User: A tryptophan on a strand, with nonpolar and charged residues nearby, marks this site on ribosomal protein S18-alanine N-acetyltransferase from Nitrospirota.

The target sequence is: MVADTSQAGGLLIERATGQDLDRILRIEQESFSVPWTRRMFEVELNQNPFGHVYVARSAGGHEQDGGFIGYVCFWVVFEEFRLMTLAVESSARRRGFGRALLRHAMALGRAQGATRAFLEVRASNAAALRLYAQEGFQQGAVRTRYYTNPVEDAVLMELEPLP

The starting 77-residue minibinder is: NEAIREEIKEIIKENRELLRKLPPRFFLEFMADDDDDDLEDKIFDIVGKNVDDEEDQEELIKIYKKLLKLKKKLKNQ

The predicted pose of the binder on its target:
Amino acid sequence: MVADTSQAGGLLIERATGQDLDRILRIEQESFSVPWTRRMFEVELNQNPFGHVYVARSAGGHEQDGGFIGYVCFWVVFEEFRLMTLAVESSARRRGFGRALLRHAMALGRAQGATRAFLEVRASNAAALRLYAQEGFQQGAVRTRYYTNPVEDAVLMELEPLP
Amino acid sequence: NEAIREEIKEIIKENRELLRKLPPRFFLEFMADDDDDDLEDKIFDIVGKNVDDEEDQEELIKIYKKLLKLKKKLKNQ
Repeated sequence: MVADTSQAGGLLIERATGQDLDRILRIEQESFSVPWTRRMFEVELNQNPFGHVYVARSAGGHEQDGGFIGYVCFWVVFEEFRLMTLAVESSARRRGFGRALLRHAMALGRAQGATRAFLEVRASNAAALRLYAQEGFQQGAVRTRYYTNPVEDAVLMELEPLP
Repeated sequence: NEAIREEIKEIIKENRELLRKLPPRFFLEFMADDDDDDLEDKIFDIVGKNVDDEEDQEELIKIYKKLLKLKKKLKNQ
């Protein structure tokens, strides 16, 4: 199968492989208080029939680990796109890479027939909430005490139609 | 294996509204767990923690028991 890649402005976004897992896990562990395990990423890569994992790399080599920038995991189930996790290497944050990863994932979902998107996000995550609002997501329900470490509410956000 | 994966996808599709009551990461934890005997207890626990309505709880447990059967079939490949 031909690899699905995107190259714009020195950014390469492509399907992850098992060779990316160490880099993904490093960022995951630095970014989240309850990180996914290696096995959970392996399920997404190899076993989940609706799961997708993509990685971003810098073509200019500005980032650590050969320009590895970040990753996105998403599900496409019939008409639904669901953002599962999205993270960018700490030194590369606030340069638009999270938005680029999200937009690439949503374009792939749309190409597969998704017409609406869902996500959950910590209520305290102002940066992520701002990103999703800028991309057209609107707040829906709140789930009290949904997250742990620390215990915290989730905001459910929705976007329809998928751009 | 492709038929089993398609059946999992159909179950998720058909029940996606109800399944959204649970943390979606639980599905990944469930699929990633090698100890199938422990999974029934984890299913009861996650449903009880996240869902107040007893009818929804019973249906979610039923859905995950179907998923557990399919997961076991994938392991027998």

How do they meet?

Reply: Binder helix 2 lies against the target's Trp75 and Met40, while helix 1 runs past its Pro49, Phe50 and acidic Glu79 and Glu80. All structures and binding effects here are computed rather than measured. Each trial makes swaps in the parent sequence, the best binder so far.

User: The first trial makes Leu22→Phe, Pro23→Ala and Phe27→Tyr. In the binder's loop, Leu22 grazes target Arg143 and Pro23 meets Tyr146; on helix 2, Phe27 touches target Phe50 and Trp75. Would you expect a looser hold?

Reply: Yes, a far looser one is predicted. No reliable pose emerges, so contacts cannot assign blame.

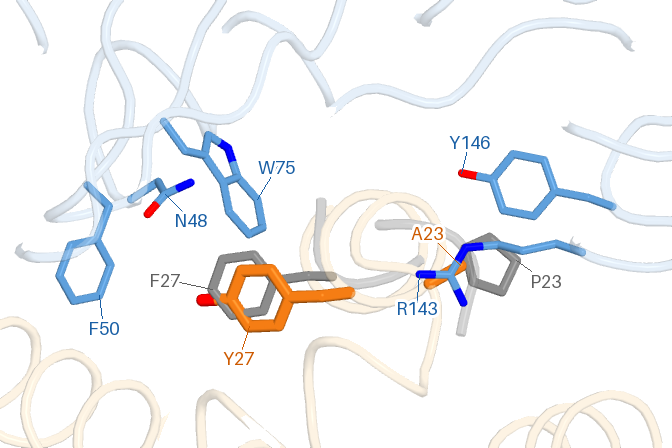
Phe27→Tyr and Pro23→Ala are shown near target Trp75 and Tyr146, with old side chains gray, new ones orange and target residues blue. Here and below, any dashes link polar atoms that lie close in one sampled model; the text follows the consensus of the predictions, so the two can differ.

User: Do Lys21→Ser, Phe27→Trp and Leu28→Arg make a better binder? Lys21 has a backbone hydrogen bond to target Arg143, and both Phe27 and Leu28 touch Trp75.

Reply: No, a much worse one is predicted, with no dependable placement. Added bulk or charge may disrupt the nonpolar patch.

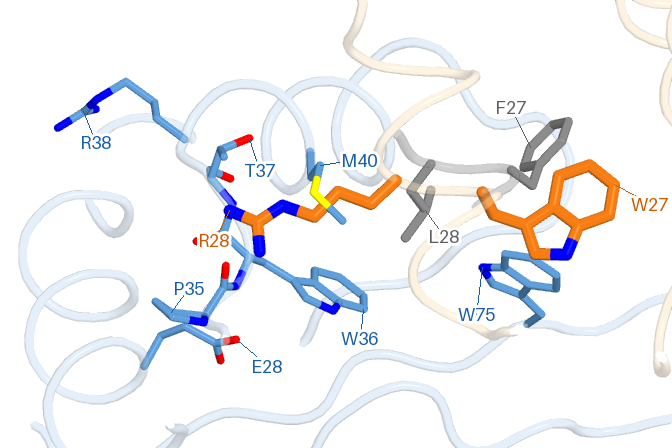
Leu28→Arg and Phe27→Trp are overlaid on the earlier pose near target Trp36, Met40 and Trp75.

User: Would Leu28→Thr help engagement? This helix 2 leucine rests against target Trp36, Met40, Glu44 and Trp75.

Reply: Yes, it is predicted to help, and it joins the parent sequence. Threonine gives up target Trp75, adds Val43 and hydrogen-bonds to Glu44. A small hydroxyl-bearing side chain probably suits this boundary between nonpolar and acidic surface.

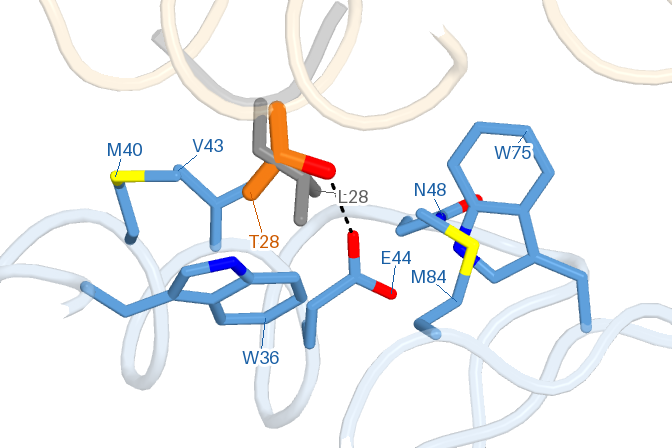
Leu28→Thr is shown with target Trp36, Met40, Val43 and Glu44.

User: Would Arg20→Glu, Leu22→Glu and Pro24→Trp help or hurt? Arg20 on helix 1 pairs with target Glu80, Leu22 skims Arg143, and Pro24 on helix 2 nestles against Trp75, Arg82, Met84 and Glu120.

Reply: They hurt modelled binding badly. Glu20 only grazes target Phe78, Glu22 has no lasting contact, and Trp24 lands on Val77 and Phe78, suggesting a displaced binder.

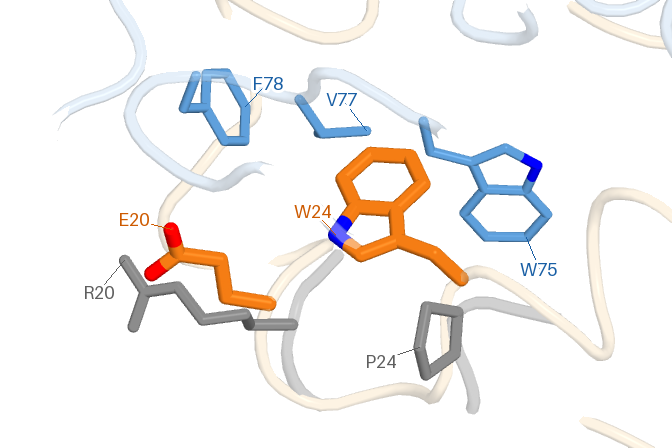
Pro24→Trp and Arg20→Glu appear near target Val77 and Phe78, with the old binder overlaid on the new pose.

User: Phe27→Gln replaces the ring touching target Phe50 and Trp75. Does it bind more poorly, as my colleague thinks?

Reply: Yes, far more poorly in the prediction. Glutamine keeps only target Trp75, and its polar amide is probably a poor substitute among aromatic rings.

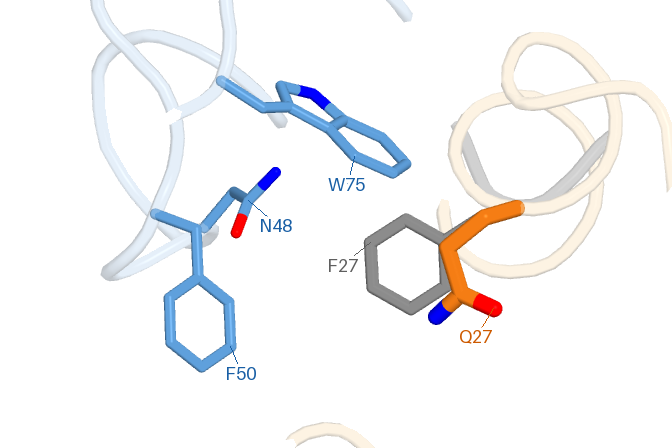
Phe27→Gln is shown with target Asn48, Phe50 and Trp75.

User: Would Pro23→Lys, at the loop's contact with target Tyr146, loosen the hold?

Reply: Yes, the computed hold loosens. Lysine still touches target Tyr146 and hydrogen-bonds to its backbone, but contacts elsewhere fade, including binder Thr28 with target Trp36. Proline's rigidity may help in this parent sequence.

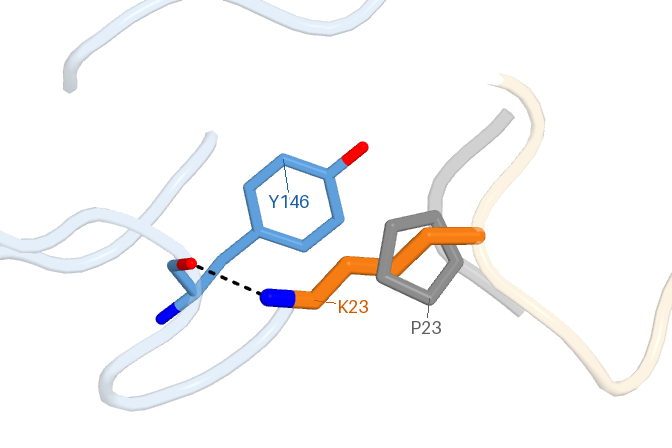
Pro23→Lys is shown beside target Tyr146.

User: Does Phe27→Arg, again at target Phe50 and Trp75, make a better binder?

Reply: No, it is predicted to be worse. Arginine retains target Trp75 but loses Phe50. A flexible, charged chain apparently cannot match the ring's packing.

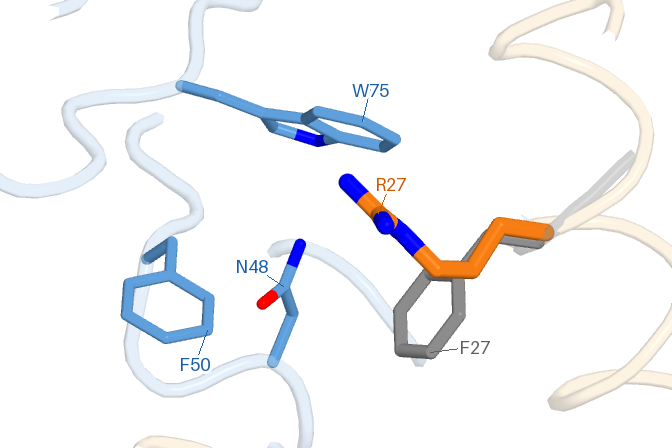
Phe27→Arg is shown with target Asn48, Phe50 and Trp75.

User: Would Arg16→Glu help engagement? This helix 1 arginine touches target Val77 and Phe78 and forms salt bridges with Glu79 and Glu80.

Reply: No, it is expected to hinder it. Glutamate gains a bridge to target Arg116, but loses both original ones and sits near Glu80. That acidic pair probably favors a positive partner.

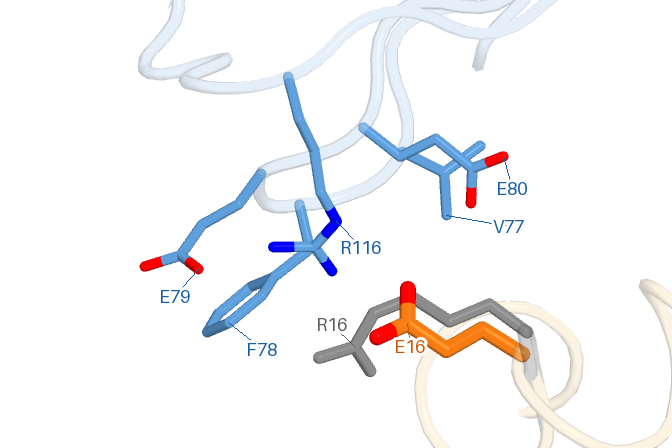
Arg16→Glu is shown with target Glu79, Glu80 and Arg116.

User: Would Arg5→Leu help or hurt? Early in helix 1, Arg5 leans on target Gln47 and Pro49.

Reply: Neither, really, in the prediction, so the parent sequence stays. Leucine touches only target Gln47, which suggests the charge is dispensable here.

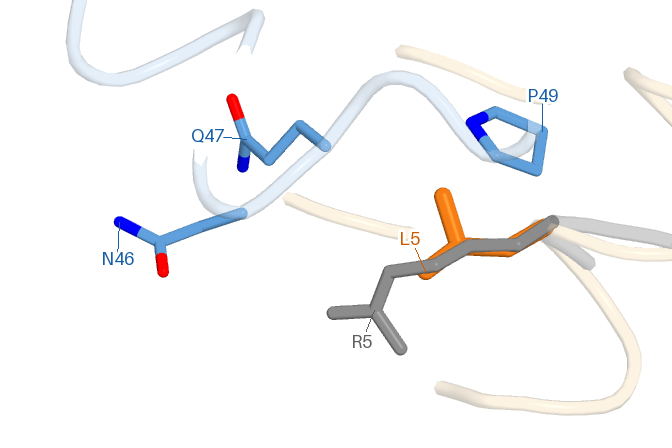
Arg5→Leu is shown with target Gln47 and Pro49.

User: Next come Arg20→Asp, Pro24→Tyr and Leu74→Thr. Arg20 pairs with target Glu80, Pro24 meets Trp75, and Leu74 on helix 4 has no lasting contact. Is binding poorer, as my colleague suspects?

Reply: Yes, computed binding is poorer. Asp20 bridges to target Arg82 but faces the like charge of Glu80, while Tyr24 leaves Trp75 and reaches Phe118 and Leu119. These gains may not repay lost helix 1 packing.

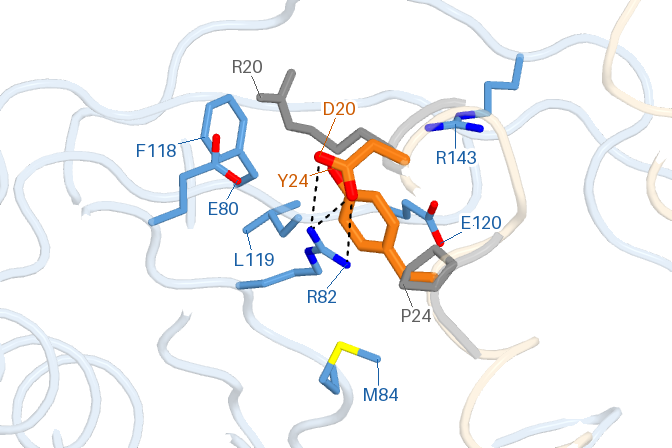
Pro24→Tyr and Arg20→Asp are shown with target Glu80, Arg82 and Phe118.

User: Would Pro24→Gln, Arg25→Tyr and Phe27→Leu loosen the hold? Pro24 and Phe27 share target Trp75, and Arg25 hydrogen-bonds to the backbone of target Val34.

Reply: Yes, the modelled hold loosens. Gln24 bonds to the backbone of target Leu83 but leaves Trp75, Tyr25 makes only glancing contacts, and Leu27 loses Phe50. Reduced packing is a plausible cause, though no swap is isolated.

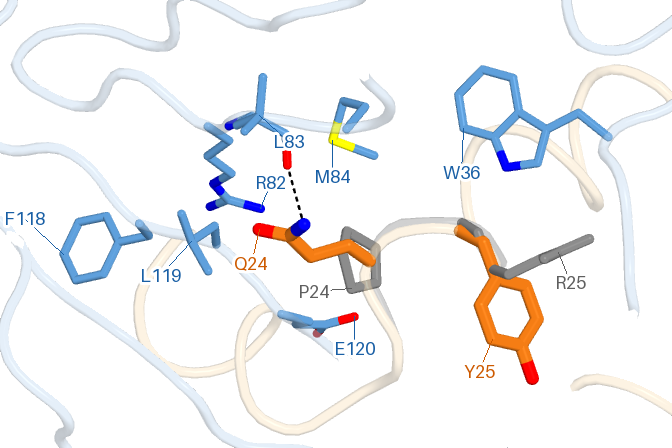
Pro24→Gln and Arg25→Tyr are shown with target Trp36, Leu83 and Glu120.

User: Does Lys21→Gln improve the binder? Lys21 ends helix 1 with a backbone hydrogen bond to target Arg143.

Reply: No, predicted binding is about the same, and the swap is not kept. Glutamine merely brushes target Arg143, so that bond may contribute little.

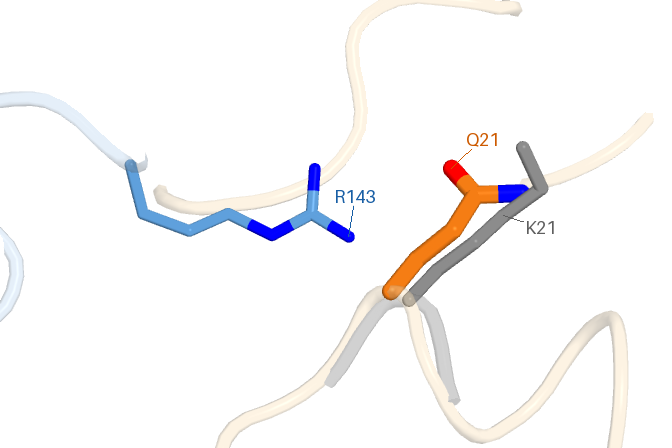
Lys21→Gln is shown beside target Arg143.

User: Would Leu22→Met, Glu29→Gln and Asn50→Glu help engagement? Glu29 on helix 2 touches target Met40, while Leu22 and helix 3's Asn50 graze Arg143.

Reply: No, they are predicted to hinder it greatly. Their own contacts change little and do not explain the drop, although binder Pro24 loses target Trp75.

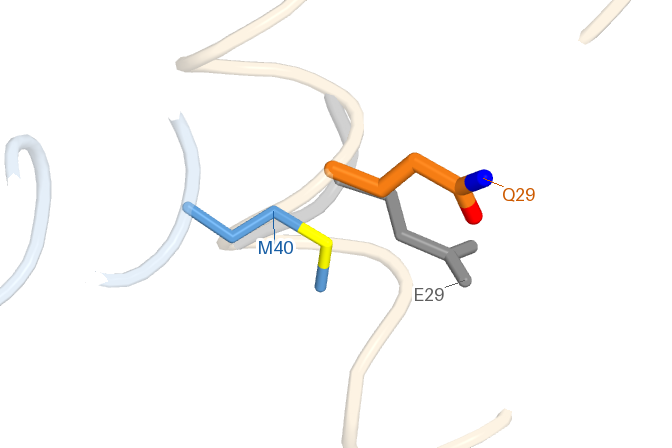
Glu29→Gln is shown beside target Met40.

User: Would Pro23→Trp, Pro24→Phe and Glu29→Ser help or hurt? The old residues' target partners include Tyr146, Trp75 and Met40, respectively.

Reply: They hurt computed binding severely. Trp23 moves to target Arg143 and Leu156, Phe24 keeps only Arg82, and Ser29 scarcely reaches Met40. Replacing both prolines with large rings may distort the entry into helix 2.

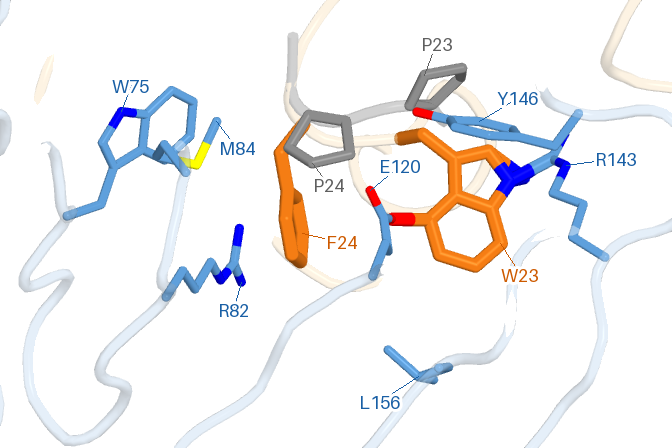
Pro24→Phe and Pro23→Trp are shown with target Trp75, Arg82, Arg143 and Leu156.

User: Arg5→Phe, Ile12→Val and Lys13→Arg all lie on helix 1. Arg5 touches target Gln47 and Pro49, Ile12 meets Phe50 and Val77, and Lys13 meets Phe78. Is binding poorer, as my colleague thinks?

Reply: No, it is predicted to be stronger, and all three enter the parent sequence. Phe5 and Arg13 keep the same partners, Val12 keeps target Phe50, and binder Ile8 gains target Pro49. The helix may sit better, but no single swap earns the credit.

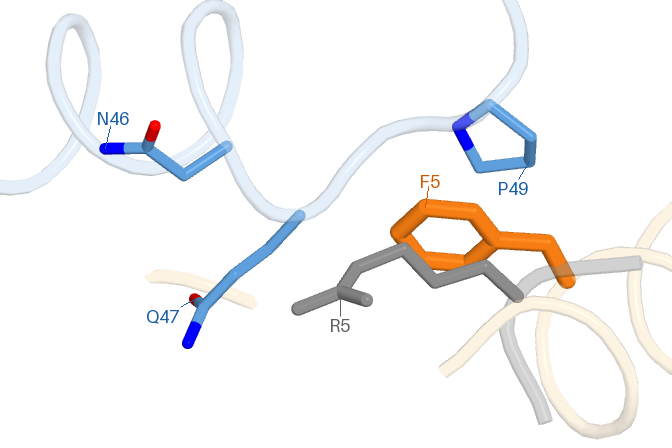
Arg5→Phe is shown with target Gln47 and Pro49.

User: Would Arg25→Asn, Phe27→Lys and Asp34→Asn loosen the hold? Arg25 now touches target Met40, Phe27 meets Asn48 and Trp75, and the binder's loop residue Asp34 pairs with Arg39.

Reply: Yes, the predicted hold is far looser, with no trustworthy pose. Removing both an aromatic ring and a salt bridge may be responsible.

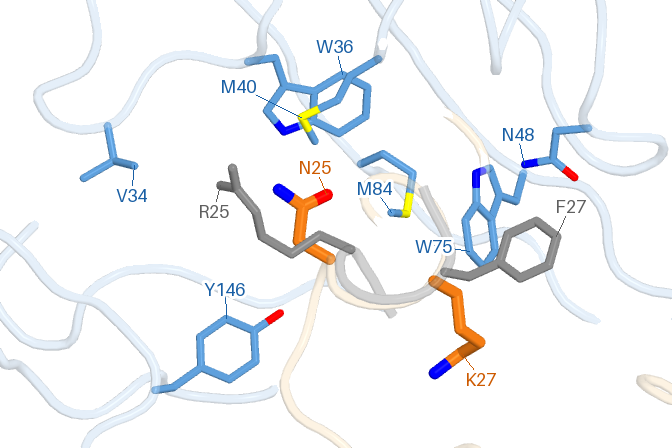
Arg25→Asn and Phe27→Lys are overlaid on the earlier pose near target Met40, Asn48 and Trp75.

User: Do Val12→Ile, Arg20→Gly and Arg25→Tyr make a better binder? The old residues meet target Phe50, Glu80 and Met40, respectively.

Reply: No, a far worse one in the model. Ile12 adds target Trp75, Tyr25 shifts to Trp36, and Gly20 keeps the backbone bond to Arg143 but loses the Glu80 bridge. Glycine may also destabilize the helix.

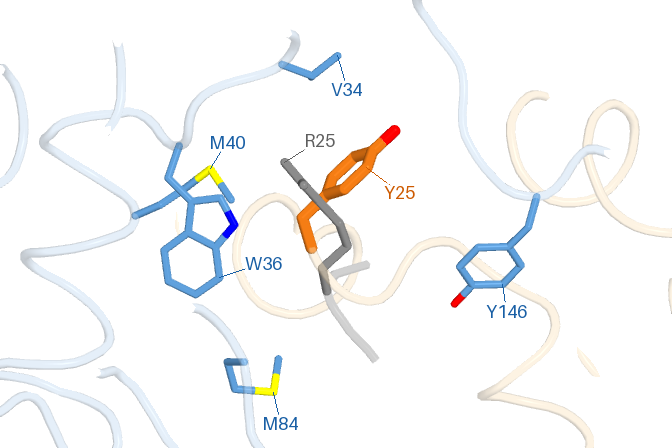
Arg25→Tyr is shown with target Trp36 and Met40.

User: Would Ala3→Glu, Pro23→Lys and Met31→Leu help engagement? Ala3 on helix 1 has no lasting contact, Pro23 meets target Tyr146, and Met31 on helix 2 touches Val43.

Reply: No, predicted engagement seems unaffected, and the parent sequence stays. Glu3 remains uninvolved, Lys23 bonds to the backbone of target Tyr146, and Leu31 adds Asn48. The accompanying swaps or the newer parent may offset lysine's earlier cost.

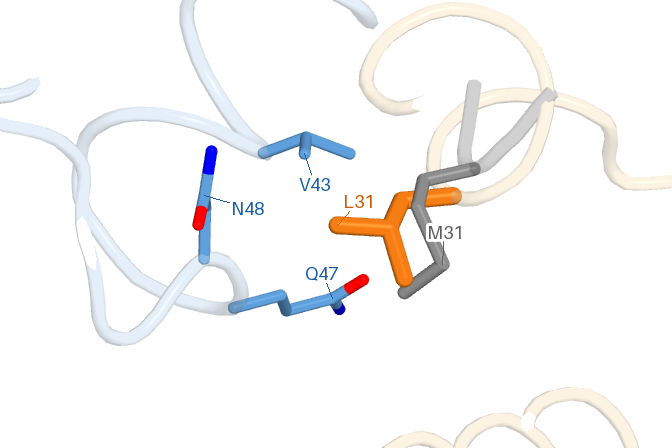
Met31→Leu is shown with target Val43 and Asn48.

User: Would Arg13→Lys, Arg16→Lys and Thr28→Leu help or hurt? Arg13 touches target Phe78, Arg16 bridges Glu79 and Glu80, and Thr28 hydrogen-bonds to Glu44.

Reply: They hurt predicted binding. Lys13 keeps target Phe78, Lys16 bridges only Glu79, and Leu28 regains Trp36 and Trp75 but loses the hydrogen bond. This fits threonine's earlier advantage, though the lysines may contribute.

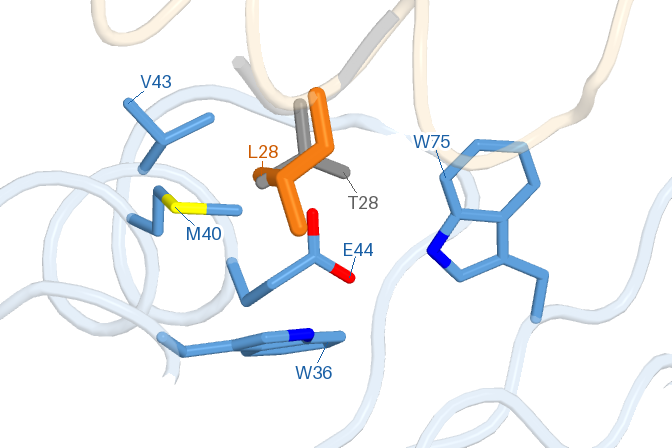
Thr28→Leu is shown with target Trp36, Glu44 and Trp75.

User: Which design is best overall?

Reply: The one carrying Arg5→Phe, Ile12→Val, Lys13→Arg and Leu28→Thr, which is predicted to bind far better than the start.

Its sequence is: NEAIFEEIKEIVRENRELLRKLPPRFFTEFMADDDDDDLEDKIFDIVGKNVDDEEDQEELIKIYKKLLKLKKKLKNQ

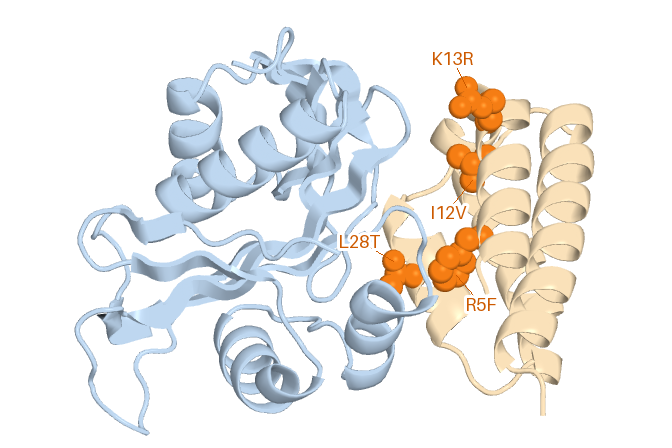
The final complex shows the target in pale blue and the binder in pale orange, with changed side chains as orange spheres.

User: What does this target want from a binder?

Reply: On helix 2, the predictions favor compact Pro24 and aromatic Phe27 against target Trp75, with small, polar Thr28 bonding to target Glu44. On helix 1, they favor positive Arg16 and Arg20 at the target's Glu79 and Glu80 patch. Binder Phe5, Val12 and Arg13 are favored as a set along target Pro49, Phe50 and Phe78.

Single swaps give the clearest support at binder positions 16, 27 and 28, whereas 20 and 24 change only in combinations. Positions 5 and 21 tolerate some variation. The predictions argue against an acid at 16, a polar or charged replacement at 27 and, less certainly, acids or glycine at 20 and large rings at 24.